The target is a bacterial MPN domain-containing protein, or possibly one domain of it: MKELPLSERPYEKCLRYGPEALSDSELLAVVIRTGSRGEKAVDLARKVLGSLPQKNLGGLFQVSLKQLQEIRGIGKVKAVQLKCMAEFTKRMVRCSMPLEQLKCSEPEQVAAYYCQQMRFLETEQVLLLVLDGKNAVIQEIVISNGSFNASVASPREIFYNALKHRAVSILLLHNHPSGDPSPSREDMLLTKRIRDVGQMIGIELVDHIVIGDNRYTSFRESGYL

The binder is a nanobody of 125 residues that starts as: QVQLQESGGGLVQAGGSLRLSCAASGRTDSIQNVGWFRQAPGKEREFVAAIGVRIGKTKYVDSVKGRFTISRDNSKNTVYLEMNSLKPEDTAVYYCGALKTYPLNPGDESLYEYWGQGTQVTVSS

The predicted pose of the binder on its target:
């Protein structure tokens, strides 16, 4: 069994080209550092990814310590390392970008903030962000722990909460548990209706952001608003 | 239902330049992000550069910053990669990938939904 050339080893590749150049397998390999008996770290990392829900890094939030240990080459130590890495990710997001500092005019930033939190949800959740005149979040309100639809996320319910909390403007969020953030026809129609009501009463819908698996759709950036 | 076609590859001497094209056809109005990746023989595909088609935001791997430029022409549904100051280590098959949504990490190849067949770039010393 031959070692990879130095420039292809995940650690050396990161030093030369930066962490953005690493695949998910290579990134995991750097973290776990060693493989199992007769196995390179990269190959073990591929096994871990292939065993995760959705077969991507986000699955680390869903898998248990026991489930990780069922992977050949992952014992108690490596399973703990992987779960702690997921926990570090959560805490780093919370610490480095507090909700008060979130710039709702920047859809990528909003998506990054909420993606990790909403990935733990097995069902759709609809969030309303109440914004001030600087597009800063005043209040975060769960409108629904279910699908984004007219009976749950009605203009009445949304604007009741917006008015109650003195919104200057609002932003809607919801997740697709499938991981695909492409809006449905119902998403499109309901969003248009909410925008139209907001225009009538002077509370602008700044954006609607659909959260998927490390991907998002911004209605504003996509030209749907 | 999106098809991607790369072109513009070839053989070039070190220090030379090439311009790659990634032409999209089909339901191209749904594409939000295009990325260039490259794969040398026996190696994993690695990220090179990406561009948000509608908003124009770009990202580059450090090894190509200042040498490569990604750009778009939305009227032609085409993304370009202008490669200058080419080195033998840039030798690879270059693939373009596309997404209907915005990736949080444009270097994560697993997020890309559509791929071209690739174009060979060979840089001789």
């Amino acid at each position: 069994m031959k070692e990879l050339p130095l420039s292809e080893r995940p650690y050396e590749k990161c030093l030369r080209y930066g962490p953005e150049a690493l695949s998910d397998s290579e990134l995991l390999a750097v973290v776990i550092r060693t493989g199992s008996r007769g196995e390179k770290a990269v190959d073990l990392a591929r096994k871990v990814l292939g065993s995760l829900p959705q077969k991507n890094l986000g699955g680390l939030f869903q898998v248990s310590l026991k489930q990780l240990q069922e992977i050949r080459g992952i014992g108690k130590v490596k399973a703990v390392q992987l779960k702690c890495m997921a926990e570090f990710t959560k805490r780093m997001v919370r610490c480095s970008m507090p909700l008060e500092q979130l710039k709702c005019s920047e859809p990528e930033q909003v998506a990054a903030y909420y993606c990790q939190q909403m990935r733990f949800l097995e069902t759709e959740q609809v969030l309303l962000l109440v914004l001030d005149g600087k597009n800063a979040v005043i209040q975060e309100i769960v409108i629904s722990n279910g699908s984004f639809n007219a009976s749950v996320a009605s203009p009445r319910e949304i604007f009741y909460n917006a008015l109650k909390h003195r919104a200057v403007s609002i932003l809607l969020l919801h997740n697709h548990p499938s991981g695909d953030p492409s809006p449905s026809r119902e998403d499109m129609l309901l969003t248009k209706r909410i925008r139209d009501v907001g225009q009538m009463i002077g509370i602008e819908l700044v954006d609607h952001i659909v959260i998927g698996d490390n991907r998002y759709t911004s209605f504003r950036e996509s030209g749907y608003l | 239902q999106v098809q991607l076609q790369e072109s513009g590859g070839g053989l070039v001497q070190a220090g030379g330049s090439l311009r790659l094209s990634c032409a999209a056809s089909g339901r191209t109005d749904s594409i939000q992000n295009v990325g260039w990746f490259r794969q040398a023989p026996g190696k994993e595909r690695e990220f090179v550069a990406a561009i948000g088609v509608r908003i124009g935001k770009t990202k580059y791997v450090d090894s190509v910053k200042g040498r490569f430029t990604i750009s778009r022409d939305n009227s032609k549904n085409t993304v370009y990669l202008e490669m200058n100051s080419l080195k033998p280590e840039d030798t690879a098959v270059y693939y373009c990938g596309a997404l209907k949504t915005y990736p949080l990490n444009p270097g994560d190849e697993s997020l890309y939904e559509y791929w071209g067949q690739g174009t060979q770039v060979t840089v001789s010393s």

The site considered here includes the target's strand Tyr216 to Ser218, the loop before it (Asn214, Arg215), and the helix and loop after it (Glu221 to Tyr224). Helical residues Glu108, Ala111, Ala112 and Cys115 and a loop around Pro181 also contribute. Numbering is sequential along each chain and follows no antibody scheme. All structures and binding effects are computed estimates, untested by experiment. Each round edits the baseline, the best design so far.

Round 1 makes p.Tyr102Gly in the binder's CDR3. The starting design has no reliable placement on the target, so the tyrosine's partners are unknown. The variant is predicted to bind less avidly than the baseline and is set aside. It cannot be placed either. Glycine removes a ring and frees the backbone, but no contacts show whether that matters.

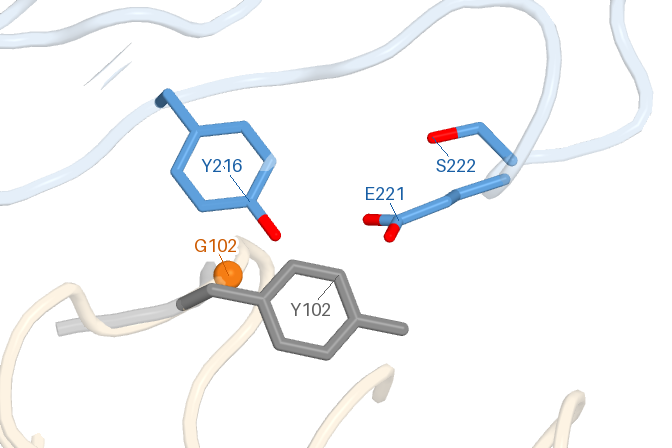
The p.Tyr102Gly edit, with the old side chain in gray, the new residue in orange, and target Tyr216, Glu221 and Ser222 in blue. In every panel, a dashed line is a polar contact in that particular model; the text goes by what most predictions agree on, which may be fewer bonds.

Round 2 lengthens an acidic CDR3 side chain with p.Asp108Glu, again with no assignable contacts beforehand. In its presence, modeled binding appears diminished, and the aspartate stays. The charge is unchanged, and without a dependable pose the cost of the extra methylene is unexplained.

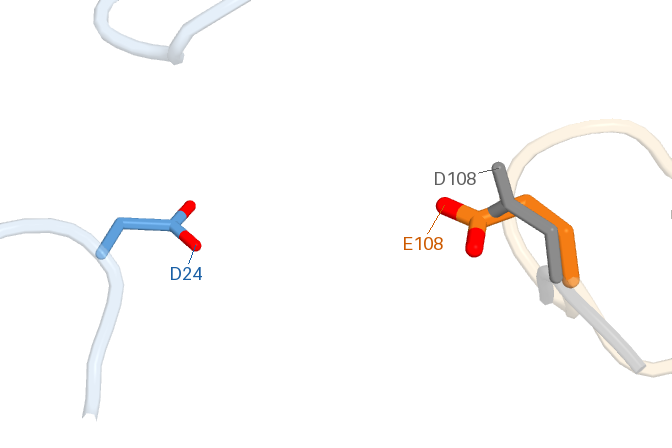
The binder's p.Asp108Glu edit, shown with target Asp24.

Round 3 combines p.Glu109Pro and p.Glu113Arg, replacing two CDR3 acids whose partners are undefined. Engineered into the baseline, the pair is predicted to loosen binding and is dropped. The pose remains uncertain. Proline restricts the backbone and arginine reverses a charge, and either could be responsible.

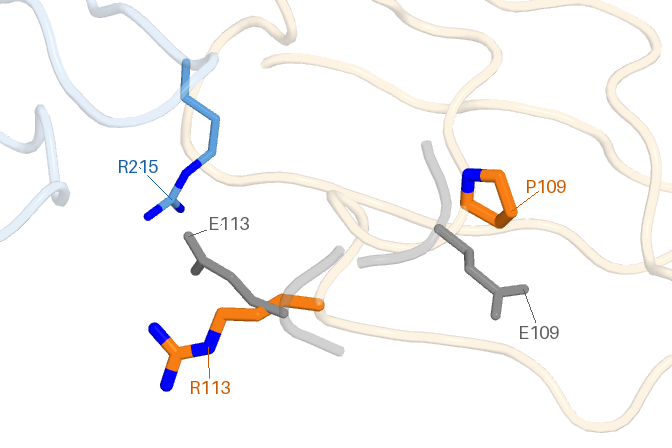
The p.Glu109Pro and p.Glu113Arg edits, shown with target Arg215.

Round 4 makes p.Leu104Thr in CDR3, where the leucine has no established contacts. The variant is expected to bind less avidly than the baseline, so leucine is retained. Threonine offers less nonpolar surface, a possible reason that the unsettled model cannot confirm.

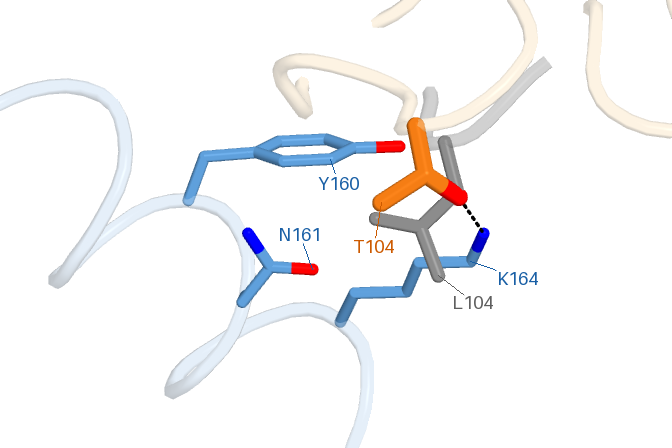
The p.Leu104Thr edit with target Tyr160, Asn161 and Lys164, the old binder superposed on the new pose.

Round 5 pairs p.Asp108Glu with p.Leu111Ile, at CDR3 positions without known partners. With both present, computed binding appears diminished, and the starting design remains the baseline. No trustworthy pose emerges. Since the glutamate was unfavorable alone, the result says little about the isoleucine.

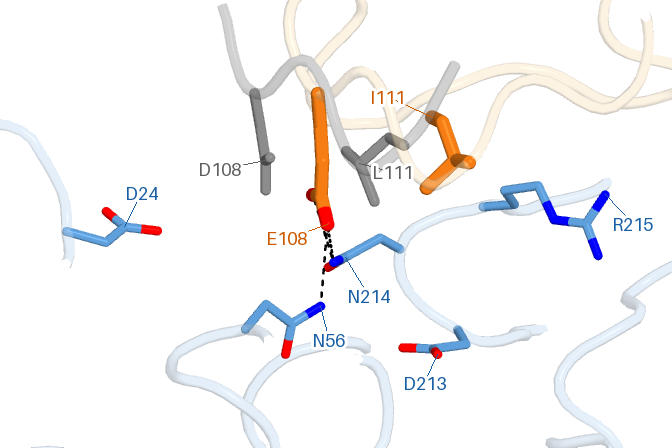
The p.Asp108Glu and p.Leu111Ile edits, shown with target Asp24, Asn56, Asp213, Asn214 and Arg215.

Round 6 introduces p.Tyr102Arg and p.Gly107His in CDR3, where neither old residue has defined contacts. Together they are predicted to tighten binding, and the variant becomes the baseline. The nanobody now takes a definite pose. Its Arg102 lies against target Tyr216, hydrogen-bonds to it backbone to backbone, and forms a salt bridge with target Glu221. Binder His107 makes no persistent contact. Charge pairing by the arginine is a plausible source of the gain, although an effect of the histidine on loop shape cannot be excluded.

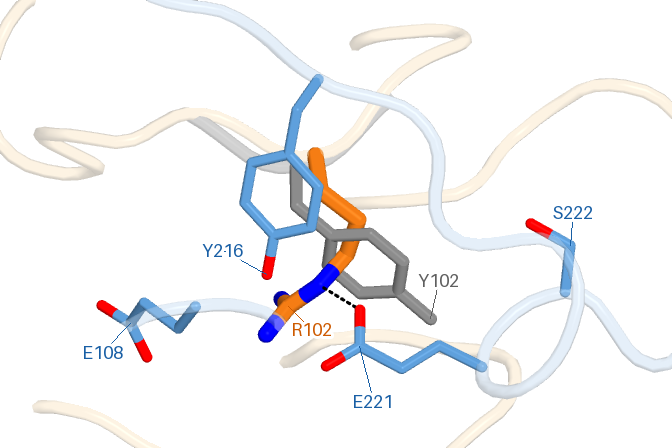
The p.Tyr102Arg edit, shown with target Glu108, Tyr216, Glu221 and Ser222.

Round 7 makes p.Leu104His and p.Glu113Tyr. Binder Leu104 nestles among target Ala111, Ala112, Cys115, Asn214 and Tyr216, with a main-chain hydrogen bond to Asn214, while binder Glu113 forms a salt bridge with target Arg215. The variant is predicted to bind far less avidly than the baseline and is discarded. It has no definite pose. A polar ring probably suits that largely nonpolar patch poorly, and tyrosine cannot replace the ion pair, but the two costs are not separated.

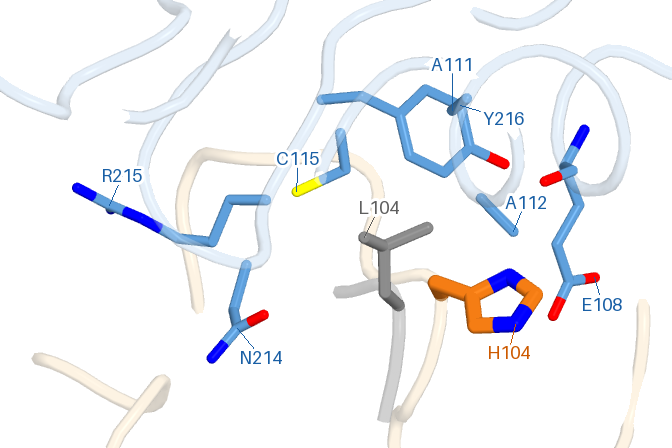
The p.Leu104His edit superposed on the earlier pose, with target Ala111, Ala112, Cys115, Asn214 and Tyr216.

Round 8 combines p.Leu99Asn and p.Arg102Tyr in CDR3. The leucine only grazes target Arg215, whereas the arginine engages target Tyr216 and Glu221. In the presence of these edits, modeled binding appears diminished, and neither is kept. Placement becomes uncertain again even though binder His107 remains. This fits a role for the arginine's salt bridge, though the asparagine may share the blame.

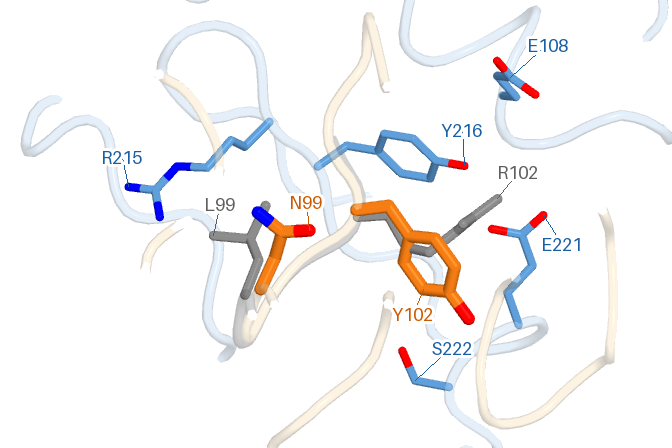
The p.Leu99Asn and p.Arg102Tyr edits, shown with target Arg215, Tyr216 and Glu221.

Round 9 makes p.Lys59Arg in CDR2 and p.Leu111Ile in CDR3. The lysine forms a salt bridge with target Glu108, and the leucine rests against target Asn214. Built into the baseline, the edits are expected to loosen binding and are left behind. New contacts cannot be assigned. Both substitutions conserve chemical character, which suggests that side-chain shape matters at one position or both.

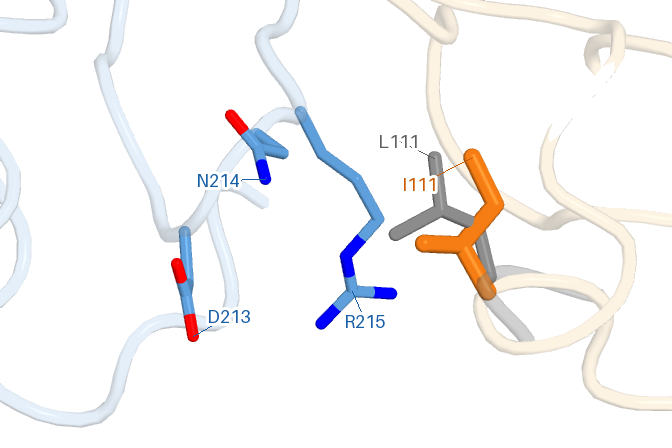
The p.Leu111Ile edit superposed on the earlier pose, with target Asp213, Asn214 and Arg215.

Round 10 turns to CDR1 with p.Gln32Ile, replacing a glutamine that hydrogen-bonds to target Ser222. The variant is predicted to bind less avidly than the baseline, so glutamine stays. The model no longer settles on a placement. Isoleucine's side chain cannot form hydrogen bonds, and losing that polar link is a reasonable explanation.

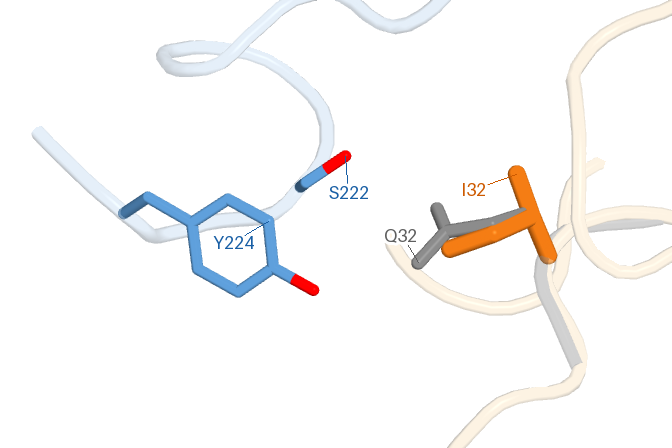
The p.Gln32Ile edit superposed on the earlier pose, with target Ser222 and Tyr224.

Round 11 joins p.Arg54Tyr in CDR2 with p.Arg102His. Binder Arg54 touches target Ser222 and hydrogen-bonds to its backbone, while Arg102 holds target Tyr216 and Glu221. With both edits, computed binding appears greatly enhanced, and they are carried forward. The new Tyr54 lies across target Glu221, Ser222 and Gly223. His102 keeps the main-chain pairing with target Tyr216, adds a hydrogen bond to that residue's backbone, and fits against Tyr216, Glu221 and Ser222. Binder Gln32 shifts its hydrogen bond from target Ser222 to Tyr224. The salt bridge at position 102 is evidently dispensable, perhaps because close-fitting rings more than compensate, but neither edit can be credited alone.

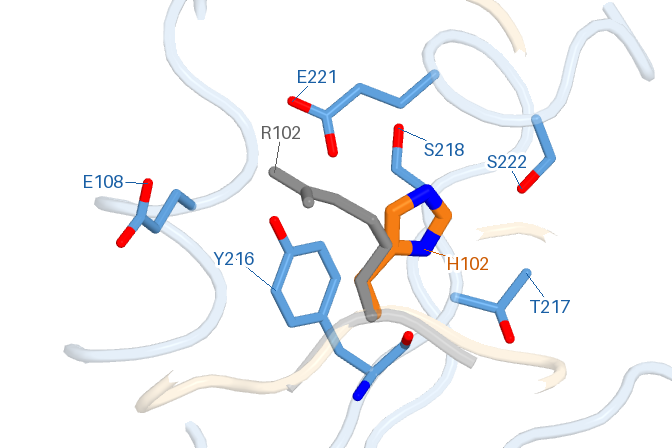
The p.Arg102His edit, shown with target Tyr216, Thr217, Ser218, Glu221 and Ser222.

Round 12 makes p.His102Tyr alone, exchanging the ring that meets target Tyr216, Glu221 and Ser222. Engineered into the baseline, it is predicted to loosen binding, and histidine is retained. Tyrosine preserves the main-chain pairing and still contacts target Tyr216 and Glu221, but loses the additional hydrogen bond and the packing against Ser222. Binder Gln32 regains its bond to Ser222. Aromatic character alone seems insufficient here, and the smaller imidazole probably places its polar atoms better.

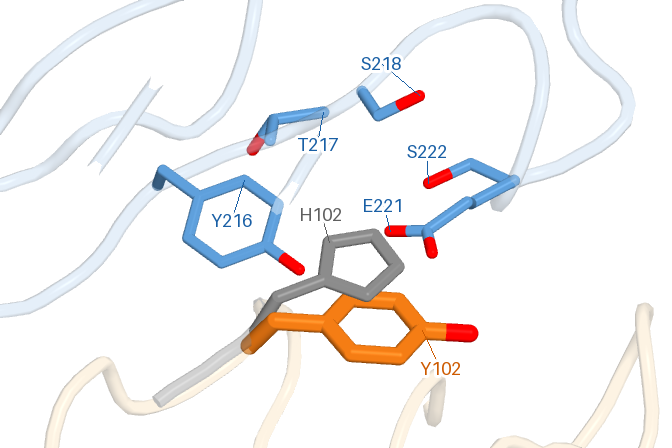
The p.His102Tyr edit, shown with target Tyr216, Thr217, Ser218, Glu221 and Ser222.

Round 13 introduces p.Gly52Trp in CDR2, where glycine has no lasting contact with the target. The variant is expected to bind far more avidly than the baseline and replaces it. Trp52 hydrogen-bonds with target Tyr216 and Glu221 and presses against the latter. Binder His102 trades its additional bond to the Tyr216 backbone for one to target Ser222. The gain belongs to this single edit, most likely because the indole fills unused space while supplying polar contacts.

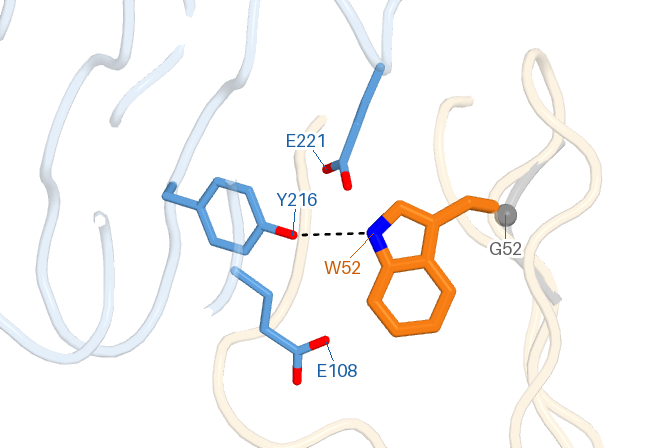
The p.Gly52Trp edit, shown with target Glu108, Tyr216 and Glu221.

Round 14 pairs p.Ile55Phe in CDR2 with p.Pro103Ala in CDR3. The isoleucine leans on target Glu221, and the proline just brushes target Asn214 and Tyr216. In their presence, modeled binding appears sharply diminished, and both edits are rejected. The new residues keep the same partners. Elsewhere, binder Trp52 stops packing against target Glu221, and His102 exchanges its Ser222 bond for bonds to the backbone of target Tyr216 and Ser218. The bulkier phenylalanine may disturb the tryptophan, or alanine may relax the loop, but the contacts do not fully explain so large a loss.

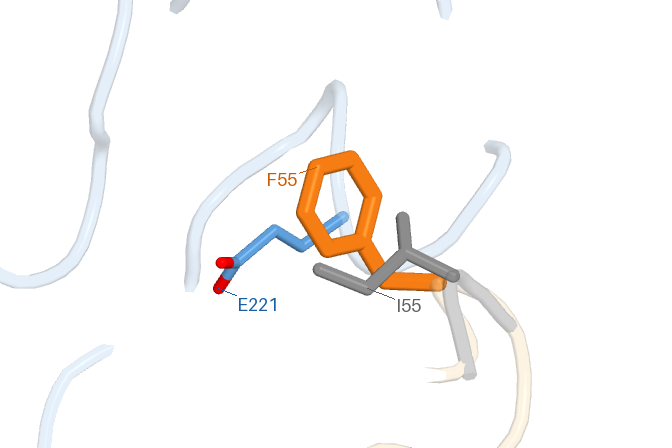
The p.Ile55Phe edit with target Glu221, the old binder superposed on the new pose.

Round 15 makes p.Tyr54Pro and p.Leu99Tyr. In the current baseline, the tyrosine rests on target Ser222 and the leucine against target Arg215. The combined edits are predicted to loosen binding severely and are not adopted. No reliable pose survives. Proline removes the aromatic surface and may distort CDR2, while a tyrosine at position 99 may crowd the interface.

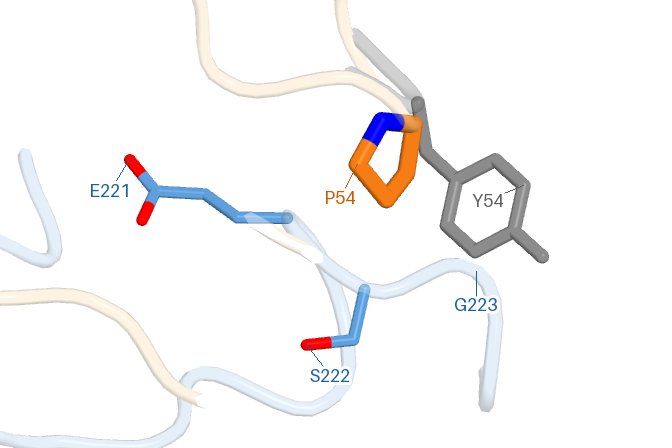
The p.Tyr54Pro edit superposed on the earlier pose, with target Glu221, Ser222 and Gly223.

Round 16 combines p.Leu104Lys and p.Leu111Ile. Binder Leu104 occupies the patch around target Ala111, Ala112 and Cys115, and binder Leu111 contacts target Asn214 and Arg215. The variant is expected to bind far less avidly than the baseline, which stands. Its placement is unresolved. Burying a charge among nonpolar groups is a likely cost, although the isoleucine, never tested alone, may contribute.

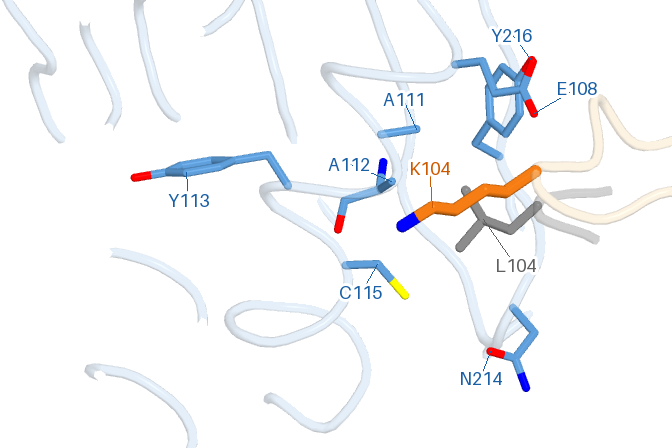
The p.Leu104Lys edit superposed on the earlier pose, with target Ala111, Ala112, Cys115, Asn214 and Tyr216.

The best design is that of round 13, which differs from the start by p.Gly52Trp, p.Arg54Tyr, p.Tyr102His and p.Gly107His. It has a confidently modeled interface and is predicted to bind far better than the starting nanobody. Its sequence is: QVQLQESGGGLVQAGGSLRLSCAASGRTDSIQNVGWFRQAPGKEREFVAAIWVYIGKTKYVDSVKGRFTISRDNSKNTVYLEMNSLKPEDTAVYYCGALKTHPLNPHDESLYEYWGQGTQVTVSS

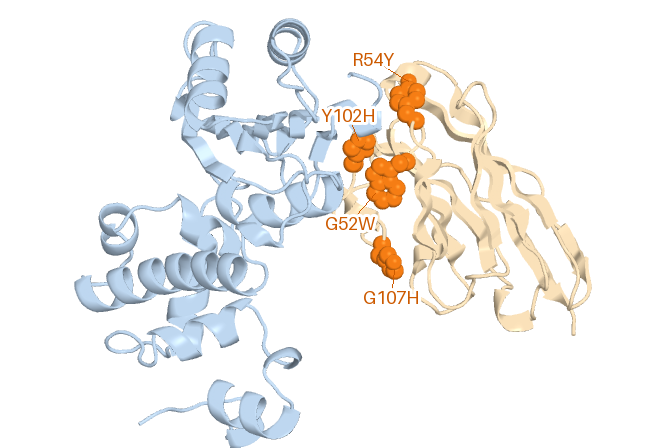
The whole final complex, with the target in pale blue, the binder in pale orange, and side chains that differ from the start as orange spheres.

The predictions favor a binder whose CDR3 pairs its backbone with target Asn214 and Tyr216 through positions 104 and 102. Leucine at 104 suits the adjoining nonpolar patch, and histidine at 102 combines compact packing with hydrogen bonding. In CDR2, tryptophan at 52 has the clearest individual support, engaging target Tyr216 and Glu221, with binder Tyr54 and Ile55 covering Ser222 and Glu221.

Polar partners surround this core in the model. Binder Gln32 hydrogen-bonds to target Tyr224, binder Lys57 and Lys59 pair with target Glu108 (Lys57 also with Glu221), and binder Glu113 pairs with target Arg215, against which the binder's Leu99 and Leu111 also rest.

The predictions disfavor tyrosine or glycine at binder position 102 and isoleucine at 32. On the less certain evidence of paired edits, they also argue against polar or charged residues at 104, removing the acid at 113, proline at 54, added bulk at 55 or 99, and replacing Pro103, Lys59 or Leu111.